# Designing a minibinder for a DUF4926 protein

This site on a DUF4926 domain-containing protein from the Terrabacteria group mixes hydrophobic side chains with glutamates and exposed backbone. A binder has to cover the greasy patches while leaving the polar groups either water or a partner.

Target sequence: MSDPELFDVIELLTDVPEQNLRAGTQGTIVHQYSDEIFEIEFTNTEGETLALCALPFRQFIVVWQSEYQRWVPVVEQLVQIVARLPEKAGTEVLDFARFISVRTEHRHPTRVERVAA

Starting minibinder, 63 residues: MEMYFEMRDAFDEAREALREGEDGAAVMARLETAREEMRGRKSPATDRYFQRKMPFIQRLIDQ

Co-folded model of the target and the binder:
């Protein structure tokens, strides 16, 4: 499980309009206020600080783990996203994953012409 | 937070120094000194901020 730690890179799941930040924007954890609230630094392309925001962990996911110097795998990112969703929305994600799984089997033909034969 | 502000200030100063034409090797040496100084404060996460930010400085030097 990818628990947020100091200086991890996170990705926003929701907009932060008062700071002109959009979902998908990445930032760095620079402080932890509580079990739920973290201070996030957002920068320009030169690494200069543009904003510091206190955000609840439910509004972001961890995408880079500083302690291990590694990107968080897709499956772990997905777990974080689903954990923030209401059960009904989580079920929709699961249904979509099932659809993709079935489609992937049908989209991996042997050679196209030979498969069609 | 106080350690974060000190680290951020060091990088802000480095960035400004490069914009004013200071030698990149001198700027990097100053940052490495700051890094070693802050490691001595028993903050295991300090290195991670430097690792996060150093590439931005190197990119400016390489311009």
């Amino acid at each position: 499980m990818s628990d947020p730690e100091l200086f991890d890179v996170i990705e926003l799941l929701t907009d932060v309009p008062e700071q002109n930040l959009r979902a998908g924007t990445q930032g760095t954890i620079v402080h932890q206020y509580s079990d739920e609230i973290f201070e996030i630094e957002f920068t320009n392309t030169e690494g200069e600080t543009l904003a510091l925001c206190a955000l609840p962990f439910r509004q972001f996911i961890v995408v880079w783990q500083s302690e291990y110097q590694r990107w968080v795998p897709v499956v772990e990112q997905l777990v974080q996203i689903v954990a923030r969703l209401p059960e009904k929305a989580g079920t929709e994600v699961l249904d979509f994953a099932r659809f993709i799984s079935v489609r992937t089997e049908h989209r991996h033909p042997t050679r196209v012409e030979r498969v069609a034969a | 937070m106080e350690m974060y502000f000190e680290m951020r200030d060091a990088f802000d100063e480095a960035r400004e120094a490069l914009r004013e034409g200071e030698d990149g090797a001198a700027v990097m040496a100053r940052l490495e000194t700051a890094r070693e100084e802050m490691r001595g404060r028993k903050s295991p996460a300090t290195d991670r901020y430097f690792q996060r930010k150093m590439p931005f400085i190197q990119r400016l030097i390489d311009q």

All structures and binding effects here are predictions, not measurements, and may be mistaken. Each candidate makes one or more swaps in the binder and is compared with the working design, the best so far.

## The binder's N-terminal end

Binder M1 hydrogen-bonds through backbone to target H31 and lies against H31 and E39, while binder R48 touches target F7, S66 and E67. What do M1K and R48K do together?

Result: Predicted affinity decreases. K1 hydrogen-bonds to target Y33 but leaves E39, and K48 keeps only target F7. Neither swap can be blamed alone.

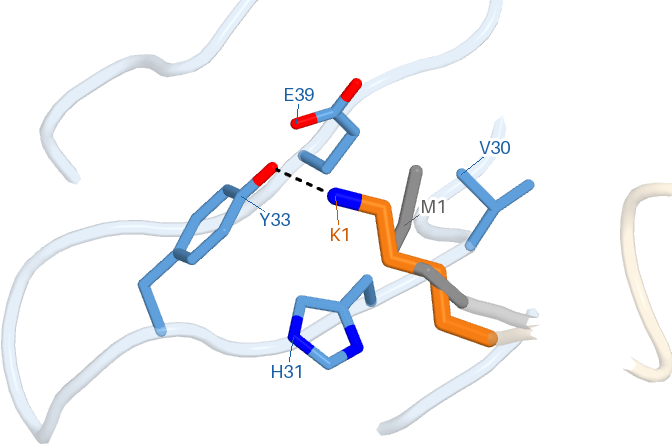
M1K is shown with the old side chain gray, the new one orange, and target V30, H31, Y33 and E39 blue. The close-ups each come from a single predicted structure, whose polar contacts are dashed; only those that persist from model to model count as bonds in the text.

What about M1F alone, replacing that methionine beside target H31 and E39?

Result: This candidate is predicted to bind worse. F1 adds contact with target Y33, but the backbone hydrogen bond disappears. A rigid ring may fit less easily than a flexible chain.

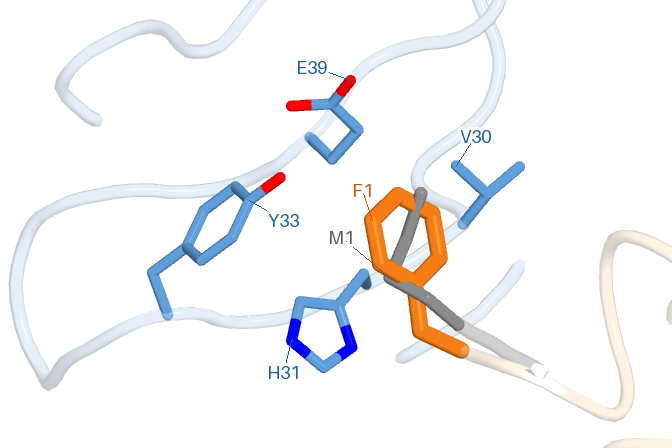
M1F appears with target V30, H31, Y33 and E39.

Binder F5, in helix 1, only grazes target L52. Does F5L matter?

Result: Predicted affinity is about unchanged, and the starting design stays. L5 makes no lasting contact, suggesting that the ring's touch contributes little.

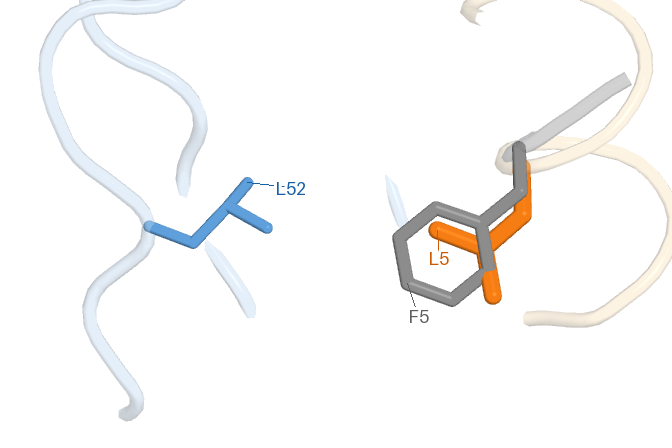
F5L is shown beside target L52.

## The face of helix 3

Binder Y49 rests on target F7 and hydrogen-bonds to E41, while binder F56 covers target T45, E46 and G47. How does Y49F with F56Q fare?

Result: It comes out far ahead in the prediction and becomes the working design. F49 keeps target F7 without the hydroxyl's bond, Q56 only skims the loop, and binder Y4 gains target F7. Binder K53 loses its salt bridge to target E41. A purely hydrophobic ring may suit the F7 patch, but neither swap is tested alone.

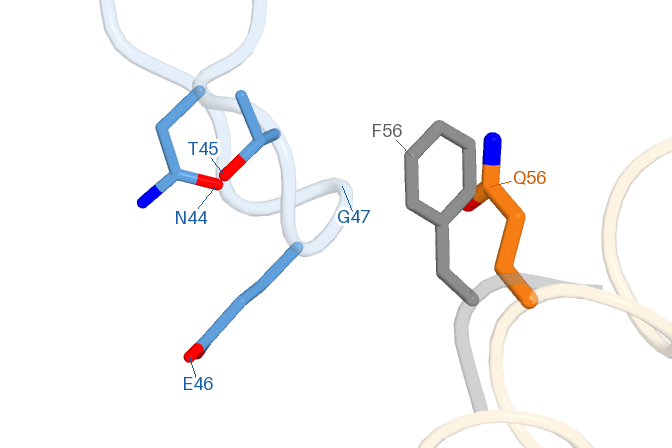
F56Q appears with target N44, T45, E46 and G47.

## Helix 2, behind the interface

Binder R39 has no stable contact with the target. What follows from R39A?

Result: The modelled interaction gets much weaker. A39 makes no contact either, and binder R19 loses its salt bridge to target E46. The effect may pass through the binder's fold.

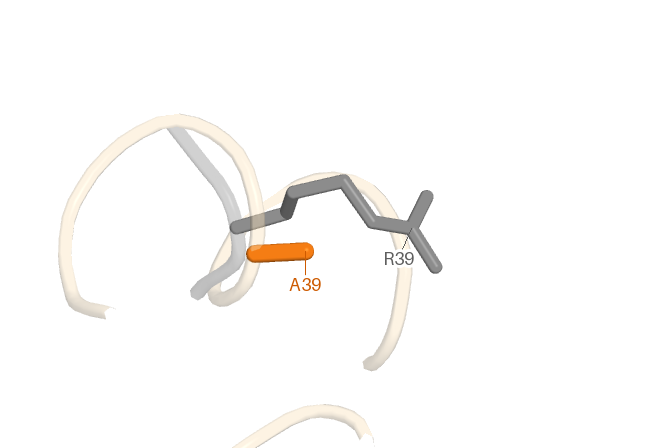
R39A is shown with no target residue near enough to draw.

Binder M28 also makes no lasting target contact. How does M28R compare?

Result: It falls far behind in the prediction, and no reliable bound arrangement emerges. A charge here may disrupt packing between the binder's helices.

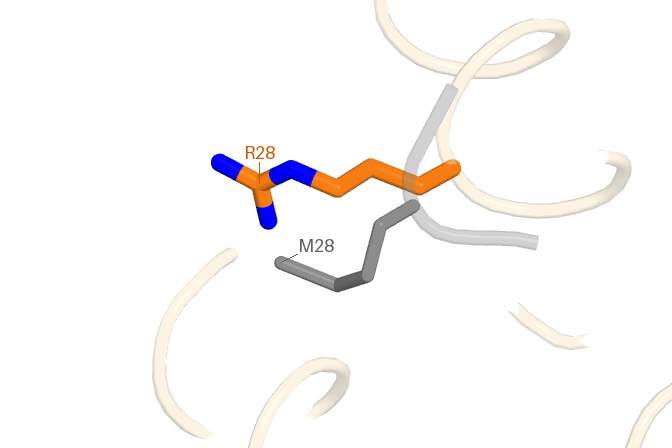
M28R appears without nearby target residues.

## Helix 1 and the binder's loops

Binder M1 now touches target V30, H31 and E39, with its backbone bond to H31 intact. What does M1F do in this setting?

Result: Predicted affinity decreases sharply, and the binder cannot be placed with confidence. The direction matches the earlier M1F candidate, again suggesting a poor fit for the ring.

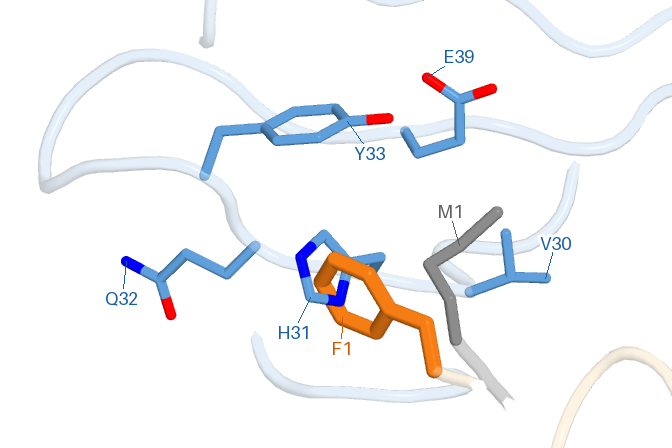
M1F is laid onto the earlier design's pose, near target V30, H31, Q32, Y33 and E39.

Binder F5 still just brushes target L52. What happens with F5V?

Result: This candidate is predicted to bind far worse, with its placement uncertain. Since leucine is tolerated, the cause may be valine's smaller, beta-branched side chain, which suits helices poorly.

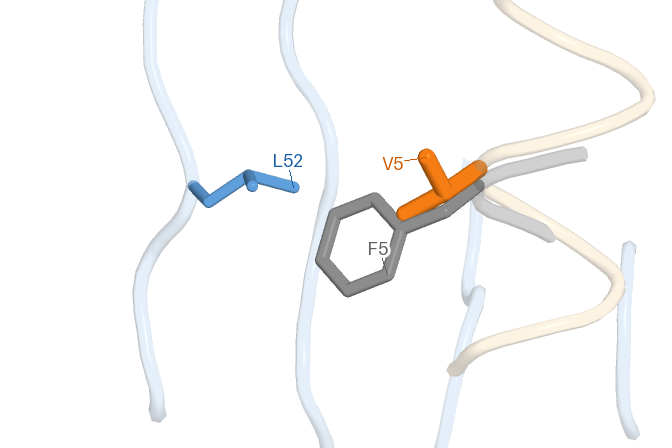
F5V is shown beside target L52.

Binder E2, early in helix 1, has no steady partner on the target. What does reversing its charge with E2R do?

Result: The modelled interaction weakens greatly, leaving no dependable complex. Although the target is acidic, glutamate may be more useful here for stabilizing the start of the helix.

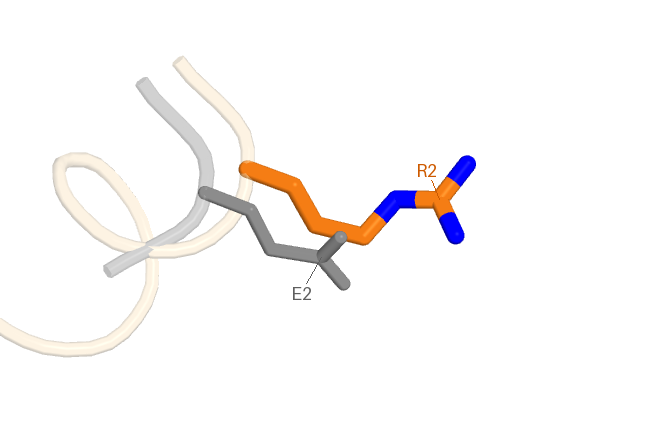
E2R has no target residue close enough to show.

Binder M1 lies against target V30, H31 and E39, whereas binder loop residue K42 has no regular contact. How do M1F and K42M fare together?

Result: The pair comes out far behind in the prediction, without a trustworthy bound structure. M1F does this alone, so the effect of K42M is unknown.

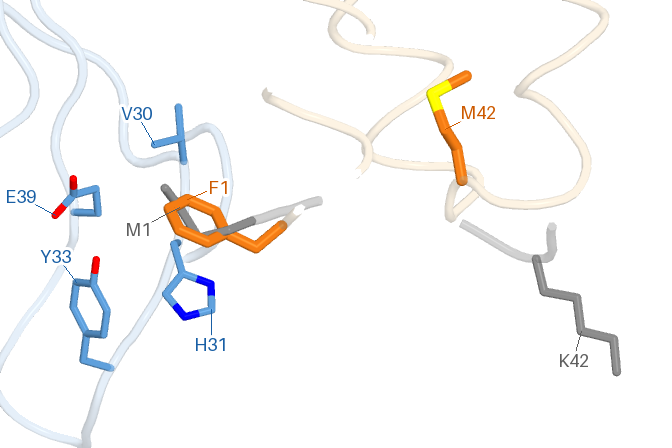
M1F and K42M appear with target V30, H31, Y33 and E39.

Binder A10, in helix 1, makes no consistent target contact. What is the effect of A10I?

Result: Predicted affinity drops steeply, and the binder's position becomes uncertain. The bulkier isoleucine may crowd the binder's own fold.

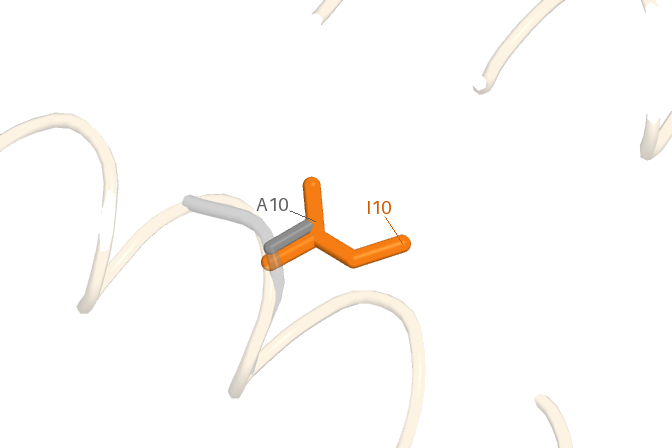
A10I is overlaid on the earlier design's pose, with no target residue nearby.

## Helices 1 and 3 along the target's strands and loops

Binder P55 sits within helix 3 without steadily touching the target. What does P55A change?

Result: The candidate is predicted to bind better and becomes the working design. A55 makes no contact itself, but binder R48 and R52 gain hydrogen bonds to the backbone of target S66 and F7, respectively. Some helix 1 contacts are lost. Removing proline probably lets helix 3 take a more regular shape.

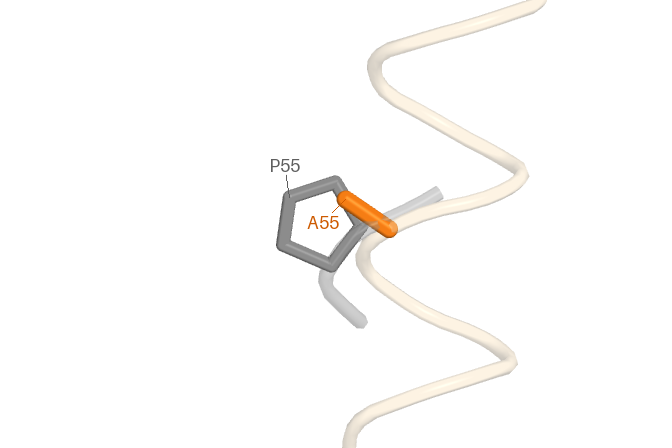
P55A is shown with no target residue in range.

Binder F5 now rests against target L52. How does F5L compare here?

Result: The prediction is about level, and the swap is not kept. L5 loses that contact, while binder M1 regains its backbone bond to target H31 and leaves V30. These changes may offset one another.

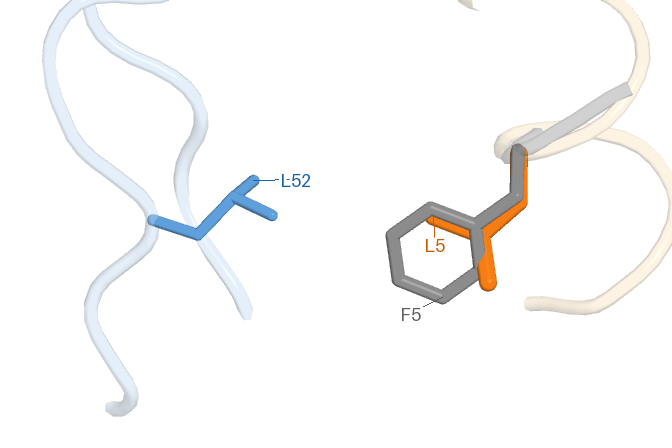
F5L appears next to target L52.

Binder M1 touches target V30, H31 and E39, and binder F49 lies on target F7. What comes of M1L with F49D?

Result: The modelled interaction gets far weaker. L1 touches target H31 and Y33, D49 stays against target F7, and binder R52 loses its contacts with target F7, T28 and W64. A carboxylate on a hydrophobic patch is plausibly costly, though the two swaps are not separated.

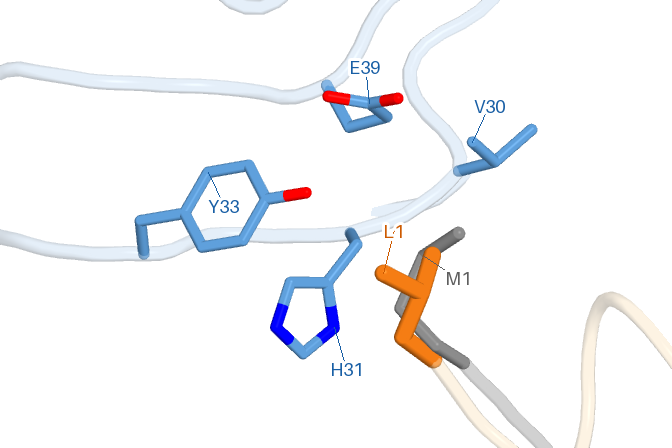
M1L is shown with target V30, H31, Y33 and E39.

Binder T46, near the start of helix 3, lightly touches target F7. How does T46D fare?

Result: Predicted affinity increases, and the swap joins the working design. D46 only brushes target L6 and F7, while binder R19 regains a salt bridge to target E48. Aspartate may stabilize the helix's first turn, since its own contacts explain little.

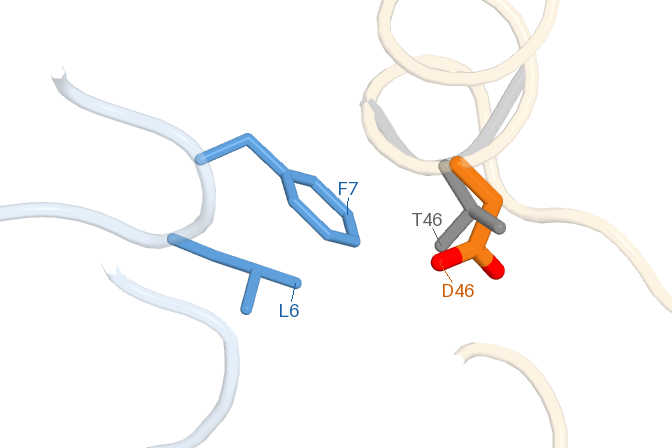
T46D appears beside target L6 and F7.

Binder R19, in helix 1, pairs with target E48. What does R19M do?

Result: Predicted affinity holds about steady, and R19 stays. M19 has no lasting contact, while binder R15 gains a hydrogen bond to the backbone of target G47. The salt bridge seems either minor or replaceable.

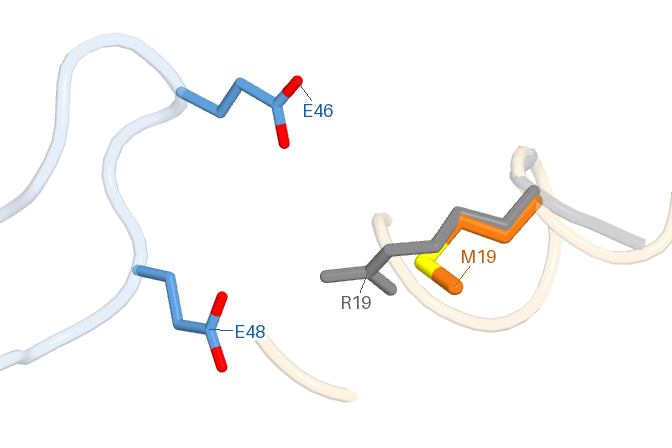
R19M is shown with target E46 and E48.

Binder K53, in helix 3, hydrogen-bonds to the backbone of target G47. What happens with K53Q?

Result: This candidate is predicted to bind much worse, and no convincing complex is found. The shorter, neutral glutamine probably cannot match lysine's reach and charge beside this acidic loop.

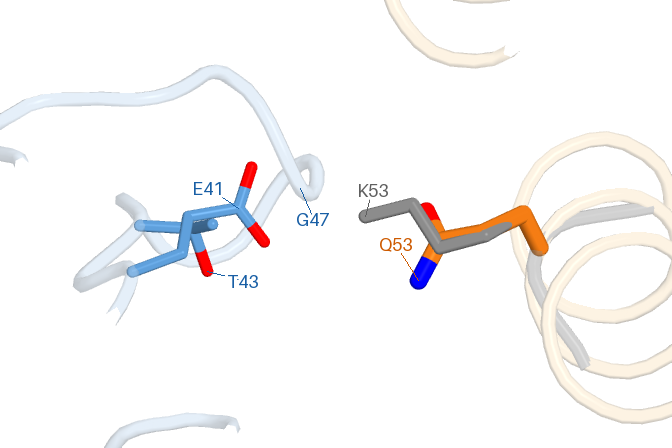
K53Q is laid onto the earlier design's pose, near target E41, T43 and G47.

Binder R48, in helix 3, hydrogen-bonds to the backbone of target S66 and touches Q69. How does R48Y compare?

Result: It comes out behind in the prediction. Y48 keeps target Q69 but loses the hydrogen bond, which arginine's long, flexible side chain is probably better shaped to donate.

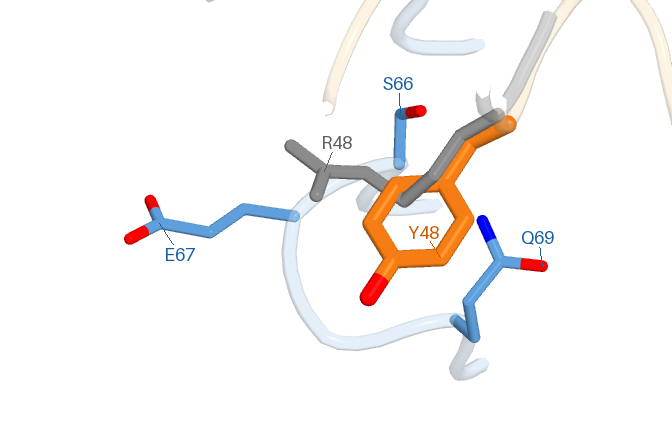
R48Y appears with target S66, E67 and Q69.

## The whole interface

The best design carries T46D, Y49F, P55A and F56Q. It is predicted to bind far better than the start, with a confidently modelled interface.

Final sequence: MEMYFEMRDAFDEAREALREGEDGAAVMARLETAREEMRGRKSPADDRFFQRKMAQIQRLIDQ

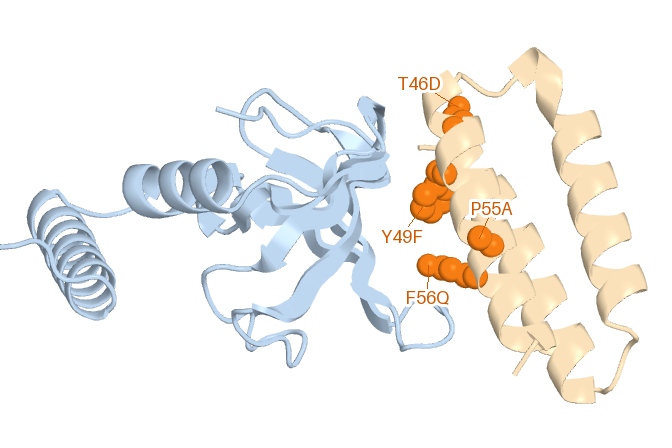
The final complex shows the target in pale blue and the binder in pale orange, with the side chains from T46D, Y49F, P55A and F56Q as orange spheres.

The predictions favor hydrophobic cover in two places. Binder M1 and Y4 lie over the target strands around V30, with Y4 also hydrogen-bonding to target E41. Binder A45 and F49 cover target F7. Flexible methionine is preferred to phenylalanine at binder position 1, while position 5 accepts phenylalanine or leucine but not valine.

Around these patches, the predictions favor long, positive side chains that bond to target backbone: binder R48 to S66, R52 to F7 and K53 to G47. Swaps support this at positions 48 and 53, while R52's role rests on modelled contacts. The salt bridge from binder R19 appears dispensable.

Helix 3 does better in the predictions with aspartate at 46, alanine rather than proline at 55, and F49 together with Q56. The predictions argue against R39A, M28R, E2R and A10I, although none of these positions steadily touches the target, and more tentatively against placing a negative charge at binder position 49, on target F7.